# Designing a nanobody against an Enterococcus faecium ribonuclease H family protein

A tryptophan stands out among the mostly aliphatic side chains on a patch of β-strands in the target, a ribonuclease H family protein from Enterococcus faecium. Every complex described here is modelled, so structures and outcomes alike are predictions, not measurements.

Target sequence: MIVWLCTDASFREKSHVCGIGCQVLVGGKQYQWSTYEKDVYTSQQAETLALYYGIKRVMNEFGAKDTVLVIKSDNNSLVWRINELIDDVDLPLTNLEQRIILMMRKFKMCGLAWHARENNRCADNLARQGIQKYFKDQNKKRA

Starting nanobody: DVQLVESGGGLVQPGGSLRLSCAASESIAGIPHLAWYRQGPGEQRELVAVILEGGIILYADSVKGRFTISRDNAKNMVYLLMSNLRPEDTAVYYCNRFDYTPWGQGTQVTVSS

Structure prediction before any mutation:
């Protein structure tokens, strides 16, 4: 099957948190996921986490072996960086980047490509929902 | 029903190049996903390259950088340009719509000294 994945992150510098949004299209059906991650200190880290989470979610829901995965991001730096690491095995990479590449290689085929921000609105909205979930959860912890 | 007929296979030396062609009986302009597969001796058929809707092209890791898939909708043709061929590229090559069951006869590629 062909699975189309769009990812985005919403980074909150002061709170050290990001929202993560994932939109998946499979056979005319849409799937949407939203979450947050703590201990995030840069926008690039946030976008990399969104990519990791999205790929892991697709793998868990649909499997990798018989799946052609096409990933879209509106972050040019992320797209260029991951594709550079795939093409050059000798480049130093982070643990998170290594996990991403290992997962991508488990798919029947996998590609990461850029697309315009206006085509990533659903993933962006889901990432913002992830931030809202974080602040809602923080309010519940305050007594 | 679009019939897809493979051709251009043959015997080639290691390091050589070969261009496979796939002729369609009807227009391919409306076919979103087109692919090349191969099946080596005693092996399962494997996906080699795919052109997806929107012009996205993917390759198997074993052929990346050496093979180039293309389509010509005006001529109703799909191509596989193979370069720097190796003995392990020896297989029957098939052109098909992605994940579609009826297969053509294929075209034999043999890479040998």
């Amino acid at each position: 099957m062909i699975v189309w994945l769009c990812t985005d992150a919403s980074f909150r510098e002061k709170s050290h948190v990001c929202g993560i949004g994932c939109q998946v299209l499979v056979g005319g059906k849409q799937y949407q996921w939203s979450t947050y991650e703590k201990d995030v200190y840069t926008s690039q880290q946030a976008e990399t986490l969104a990519l990791y989470y999205g790929i892991k979610r697709v793998m868990n829901e649909f499997g990798a072996k018989d799946t052609v995965l096409v990933i879209k991001s509106d972050n040019n730096s992320l797209v260029w960086r991951i594709n550079e690491l795939i093409d050059d095995v000798d480049l130093p990479l982070t643990n998170l980047e290594q996990r991403i590449i290992l997962m991508m290689r488990k798919f029947k085929m996998c590609g990461l490509a850029w697309h315009a921000r206006e085509n990533n609105r659903c993933a962006d909205n889901l990432a913002r929902q992830g931030i809202q979930k974080y602040f809602k959860d923080q309010n519940k912890k305050r007594a | 029903d679009v019939q897809l007929v493979e051709s251009g296979g043959g015997l080639v030396q290691p390091g050589g190049s070969l261009r496979l062609s796939c002729a369609a009986s009807e227009s391919i302009a409306g076919i979103p996903h087109l692919a090349w597969y191969r099946q080596g001796p005693g092996e399962q058929r494997e996906l080699v390259a795919v052109i997806l809707e929107g012009g996205i092209i993917l390759y198997a890791d074993s052929v990346k950088g050496r093979f180039t898939i293309s389509r010509d909708n005006a001529k109703n043709m799909v191509y596989l340009l193979m370069s720097n061929l190796r003995p392990e590229d020896t297989a029957v090559y098939y052109c098909n719509r992605f994940d579609y069951t009826p297969w053509g006869q294929g075209t034999q590629v043999t890479v040998s000294s």

Numbering runs sequentially along each chain, not by an antibody scheme. The tryptophan is target W4. Initially, the binder's H33 (CDR1) meets target I2, and its framework L47 meets target K108 and M109. In CDR2, L52 rests on target I2 and W4, I56 on target W4, V70 and K72, and L58 on target M109. In CDR3, F98 covers target I2 and V68. All mutations are in the binder, and each design is built on and compared with the best design so far.

1. T101G removes a CDR3 side chain that has no steady contact with the target. The mutation is predicted to weaken binding and is dropped. Glycine makes no contact either, so the interface does not explain the loss; added loop flexibility is one possibility.

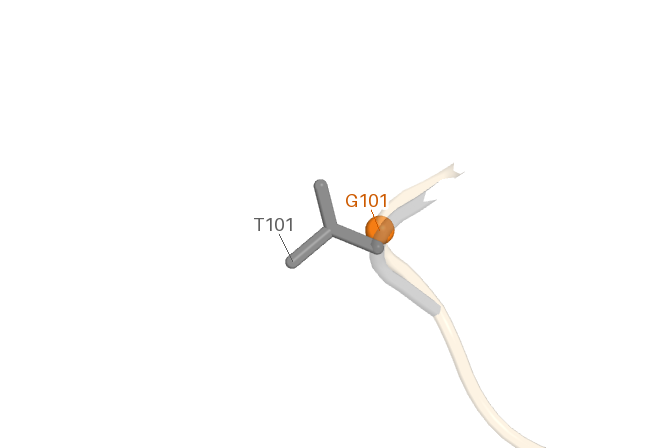
T101G, with the old side chain gray and the new residue orange; target residues, blue in close-ups, are too distant to be drawn here. These views use one predicted model apiece and draw its polar contacts as dashes; the text follows the consensus of the predictions, so the two can differ.

2. Y59H replaces a CDR2 tyrosine that only grazes target M109. By the model, this design is more likely to bind, and H59 is kept. Histidine also just grazes M109, but the pose shifts. Binder H33 moves from target I2 to W4, binder L52 leaves target I2 and gains V70, and binder L47 trades target K108 for V68. The benefit may come from this reseating.

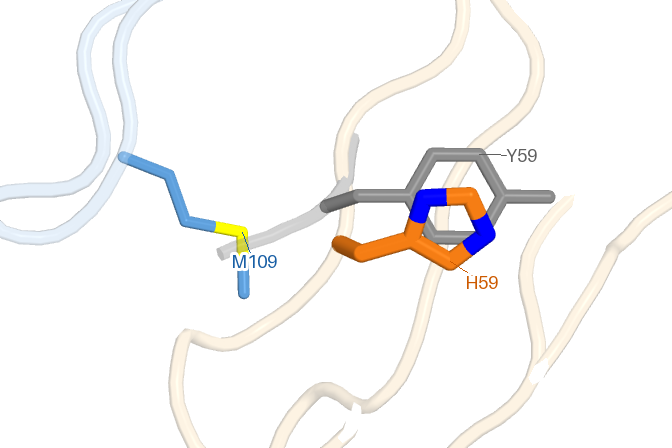
Y59H beside target M109.

3. H33W, I56W, H59M and F98Y come together. Beforehand, H33 touches target W4, I56 skims target N83, L112 and A113, H59 grazes target M109, and F98 covers target I2, W4 and V70. Predicted binding weakens sharply, and the set is discarded. The model cannot place the binder reliably. Two new tryptophans may crowd the strands, though no single mutation can be blamed.

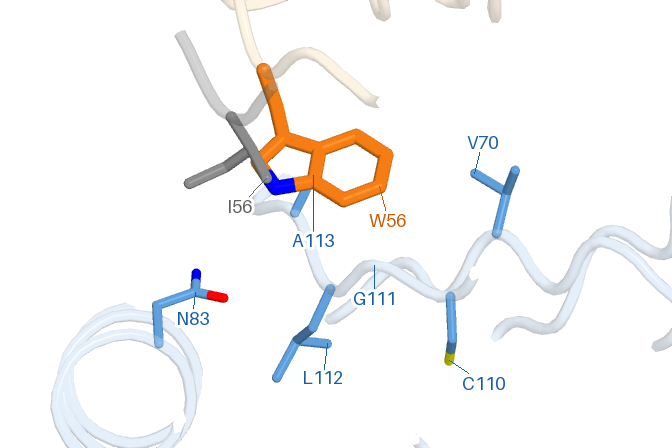
I56W near target V70, N83 and C110 through A113.

4. I56M alters the CDR2 residue that skims target N83, L112 and A113. The design is less likely to bind, by the model, so isoleucine stays. Methionine settles against target G111 and A113, but binder L52 loses target A113 and binder D99 loses target I2. In this setting, the local gain seems not to repay the losses elsewhere.

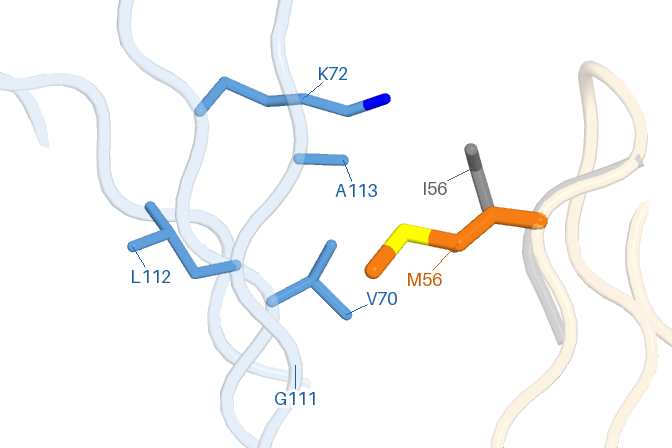
I56M among target V70, K72, G111, L112 and A113.

5. L52A, L58Q, F98D and D99E span CDR2 and CDR3. L52 lies against target V70 and A113, and L58 along target M109, C110 and G111. F98 and D99 both touch target I2 and W4, with D99 hydrogen-bonding to the tryptophan. The combination is predicted to weaken binding greatly and is dropped. No dependable pose emerges, plausibly because so much hydrophobic surface is removed from the binder.

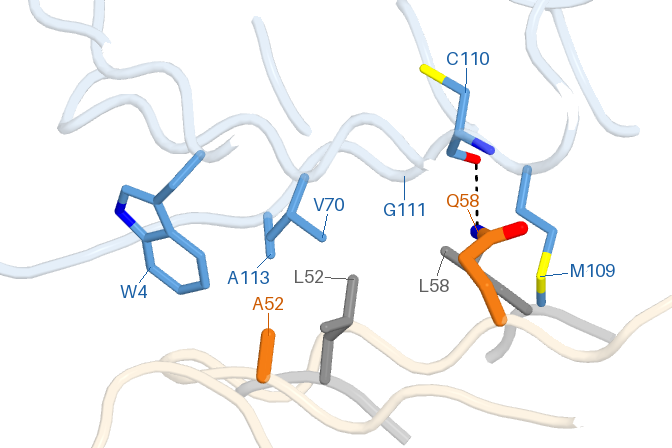
L58Q and L52A with target W4, V70, M109, C110, G111 and A113.

6. L58V, H59F, F98L and D99M change two residues beside target M109 and two that meet target I2 and W4. By the model, this design is far less likely to bind, and it is set aside. Its placement is uncertain. All the replacements are nonpolar, which suggests that hydrophobicity alone is not enough; shape, or the hydrogen bond from binder D99, may matter here.

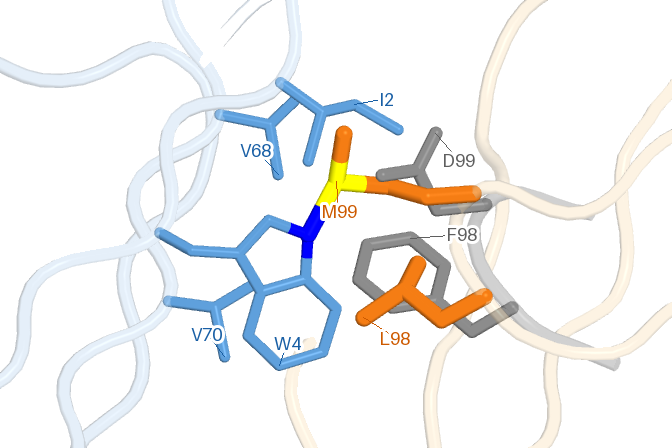
D99M and F98L facing target I2, W4, V68 and V70.

7. P32D and G54E put acids in CDR1 and CDR2, where neither old residue has a lasting target contact. The pair is predicted to weaken binding and is not kept. E54 forms a salt bridge with target K72, but binder H33 and L52 slide back to target I2, and binder L47 to target K108. Undoing the earlier reseating may outweigh the new charge pair.

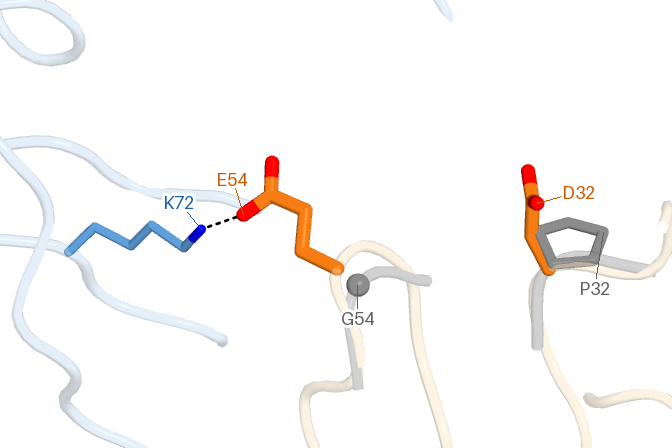
G54E and P32D with target K72.

8. P32D alone replaces the CDR1 proline, which makes no steady contact. Modelled binding weakens, so proline remains. The aspartate finds no partner, and the same contacts shift as in design 7. This mutation is therefore enough to move the pose, perhaps by freeing a backbone that proline restrains.

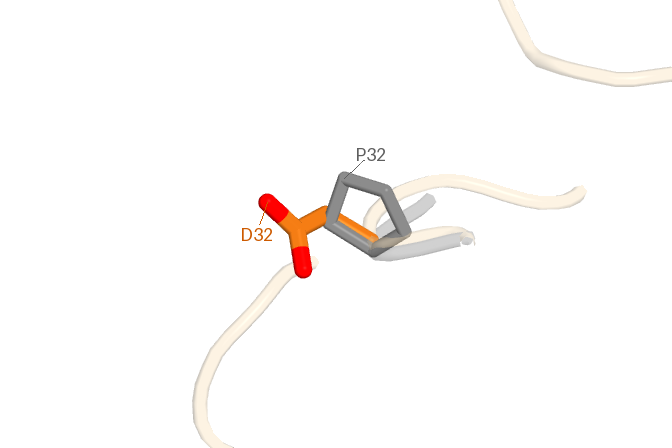
P32D, with no target residue near enough to be drawn.

9. P32D, G54E, I56M and F98I are combined. P32 and G54 lack steady contacts, I56 skims target N83, L112 and A113, and F98 covers target I2, W4 and V70. Together they are predicted to strengthen binding, and all four are carried forward. In a shifted pose, I98 meets target M1, I2 and V68, while D32 reaches target W4. E54 pairs with target K72, M56 lies along target G111 to A113, and binder D99 hydrogen-bonds to the backbone of target M1. Three of these mutations fared poorly in earlier designs. The smaller residue at 98 may allow a pose that suits them, but F98I is not tested alone.

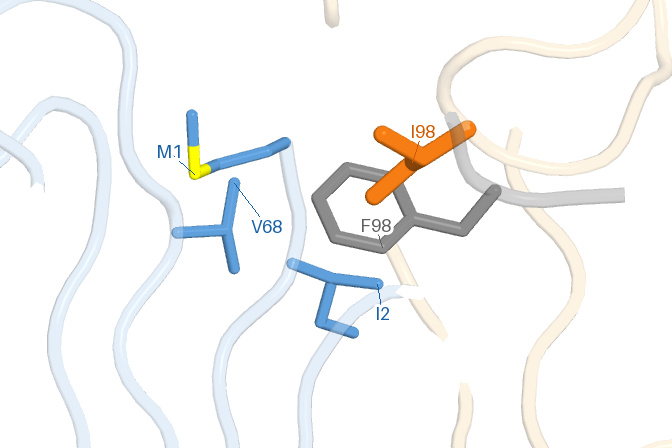
F98I against target M1, I2 and V68.

10. L52Y puts an aromatic ring where leucine touches target V70. The design is much less likely to bind, by the model, and leucine is retained. No reliable pose is found. Since this is a lone mutation, the likely reading is that tyrosine is too bulky for the space over V70.

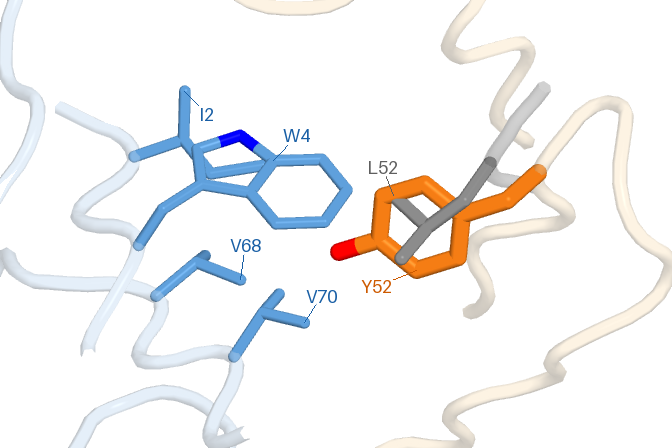
L52Y near target I2, W4, V68 and V70.

11. D32P, I57R, H59Y and I98Y restore two starting residues and introduce two others. D32 touches target W4, I57 has no steady partner, H59 grazes target M109, and I98 meets target M1, I2 and V68. Predicted binding is far weaker, and none is kept. Position 32 loses target W4, Y98 loses target M1, and binder D99 loses its hydrogen bond, although binder V50 gains target M109. A looser hold on the target's N-terminal strand is a plausible cause.

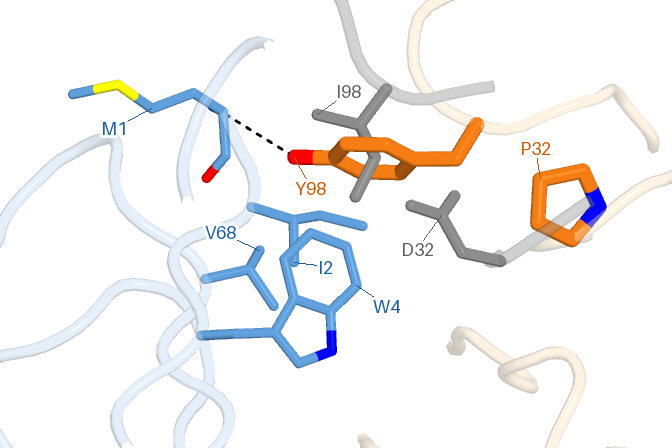
I98Y and D32P with target M1, I2, W4 and V68.

12. A29D and L52D replace a CDR1 alanine with no steady contact and the leucine on target V70. They are predicted to weaken binding severely and are discarded. The model settles on no clear pose. Burying a charge against valine would be costly, making L52D the likelier cause, though it is not isolated.

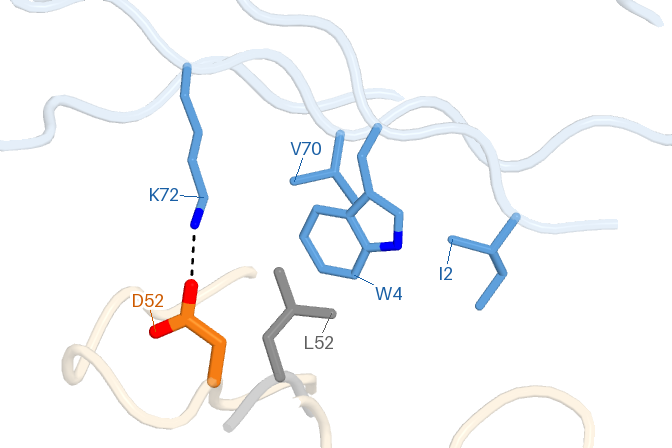
L52D near target I2, W4, V70 and K72.

13. D32G, V50W, L52R and D99E change residues that respectively touch target W4, brush M109, rest on V70 and hydrogen-bond to M1. By the model, binding becomes far less likely, so the best design so far stands. The binder has no trustworthy placement. Tryptophan and arginine may overfill the interface, but the four effects cannot be separated.

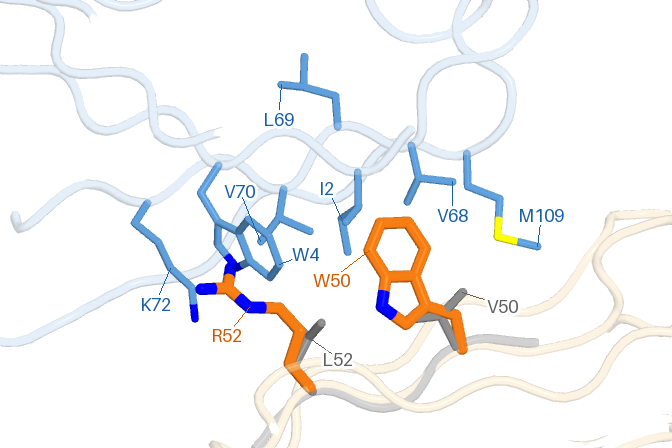
V50W and L52R laid onto the earlier pose, near target I2, W4, V68, V70 and M109.

14. D32E, E54T, L58G and I98R alter the binder's partners for target W4, K72, M109 and the M1, I2 and V68 cluster, respectively. A large weakening of binding is predicted, and the set is dropped. The pose is unresolved. Losing an acid beside target K72, stripping away a leucine and bringing charge to a nonpolar cluster could each contribute.

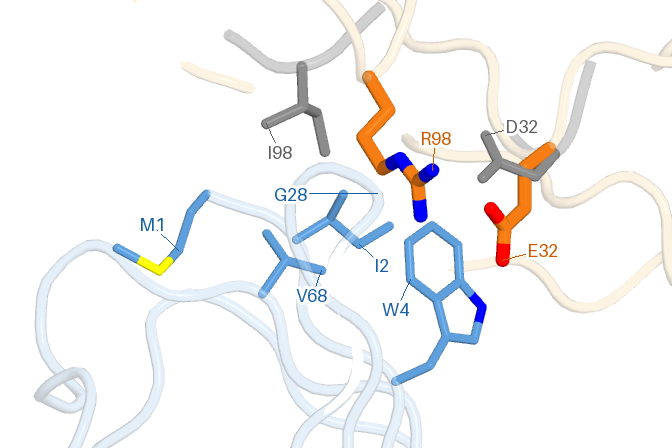
I98R and D32E with target M1, I2, W4, G28 and V68.

15. L52I and H59L replace the leucine on target V70 and the histidine grazing target M109. The pair is predicted to strengthen binding, and both are kept. I52 holds target V70 and adds W4, while L59 remains at the fringe of target M109. Binder M56 loses target L112, and binder D99 loses its hydrogen bond. Isoleucine's branching may fit the strands better, though either mutation could supply the gain.

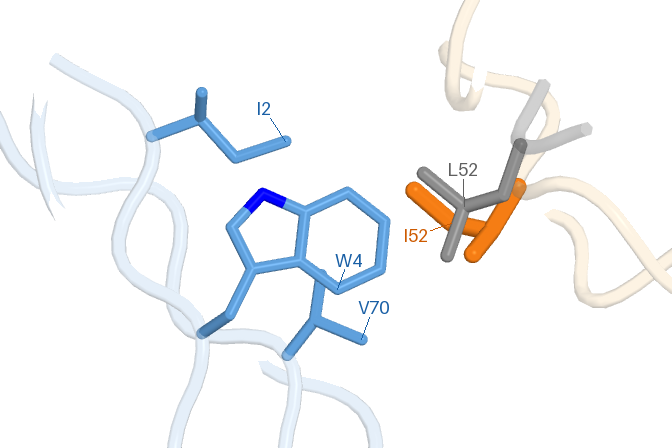
L52I beside target I2, W4 and V70.

Design 15 is the best overall. It carries P32D, L52I, G54E, I56M, Y59L and F98I and is, by the model, far more likely to bind than the starting nanobody, with a confidently predicted interface.

Final sequence: DVQLVESGGGLVQPGGSLRLSCAASESIAGIDHLAWYRQGPGEQRELVAVIIEEGMILLADSVKGRFTISRDNAKNMVYLLMSNLRPEDTAVYYCNRIDYTPWGQGTQVTVSS

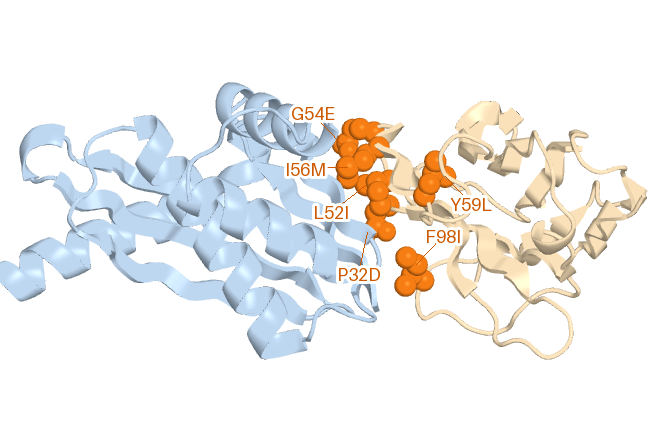
The final complex, with the target pale blue, the binder pale orange and the side chains that differ from the start as orange spheres.

The predictions favor medium-sized aliphatic side chains at the center of this interface: isoleucine at binder position 52 over target W4 and V70, and at 98 against target M1, I2 and V68. Binder L47 and L58 cover target M109, and binder M56 spans target V70, G111 and A113. Polar residues complete the site, with binder D32 on target W4, H33 on target I2, D99 on target M1, and E53 and E54 both pairing with target K72. Binder D32, E54 and M56 are favored only in the combination that includes I98, so they are best treated as a set.

The clearest things to avoid are tyrosine at binder position 52 and, less severely, glycine at 101. Designs with several mutations also argue, less directly, against charge at 52 or 98, shortening L58, and adding tryptophans to the binding face.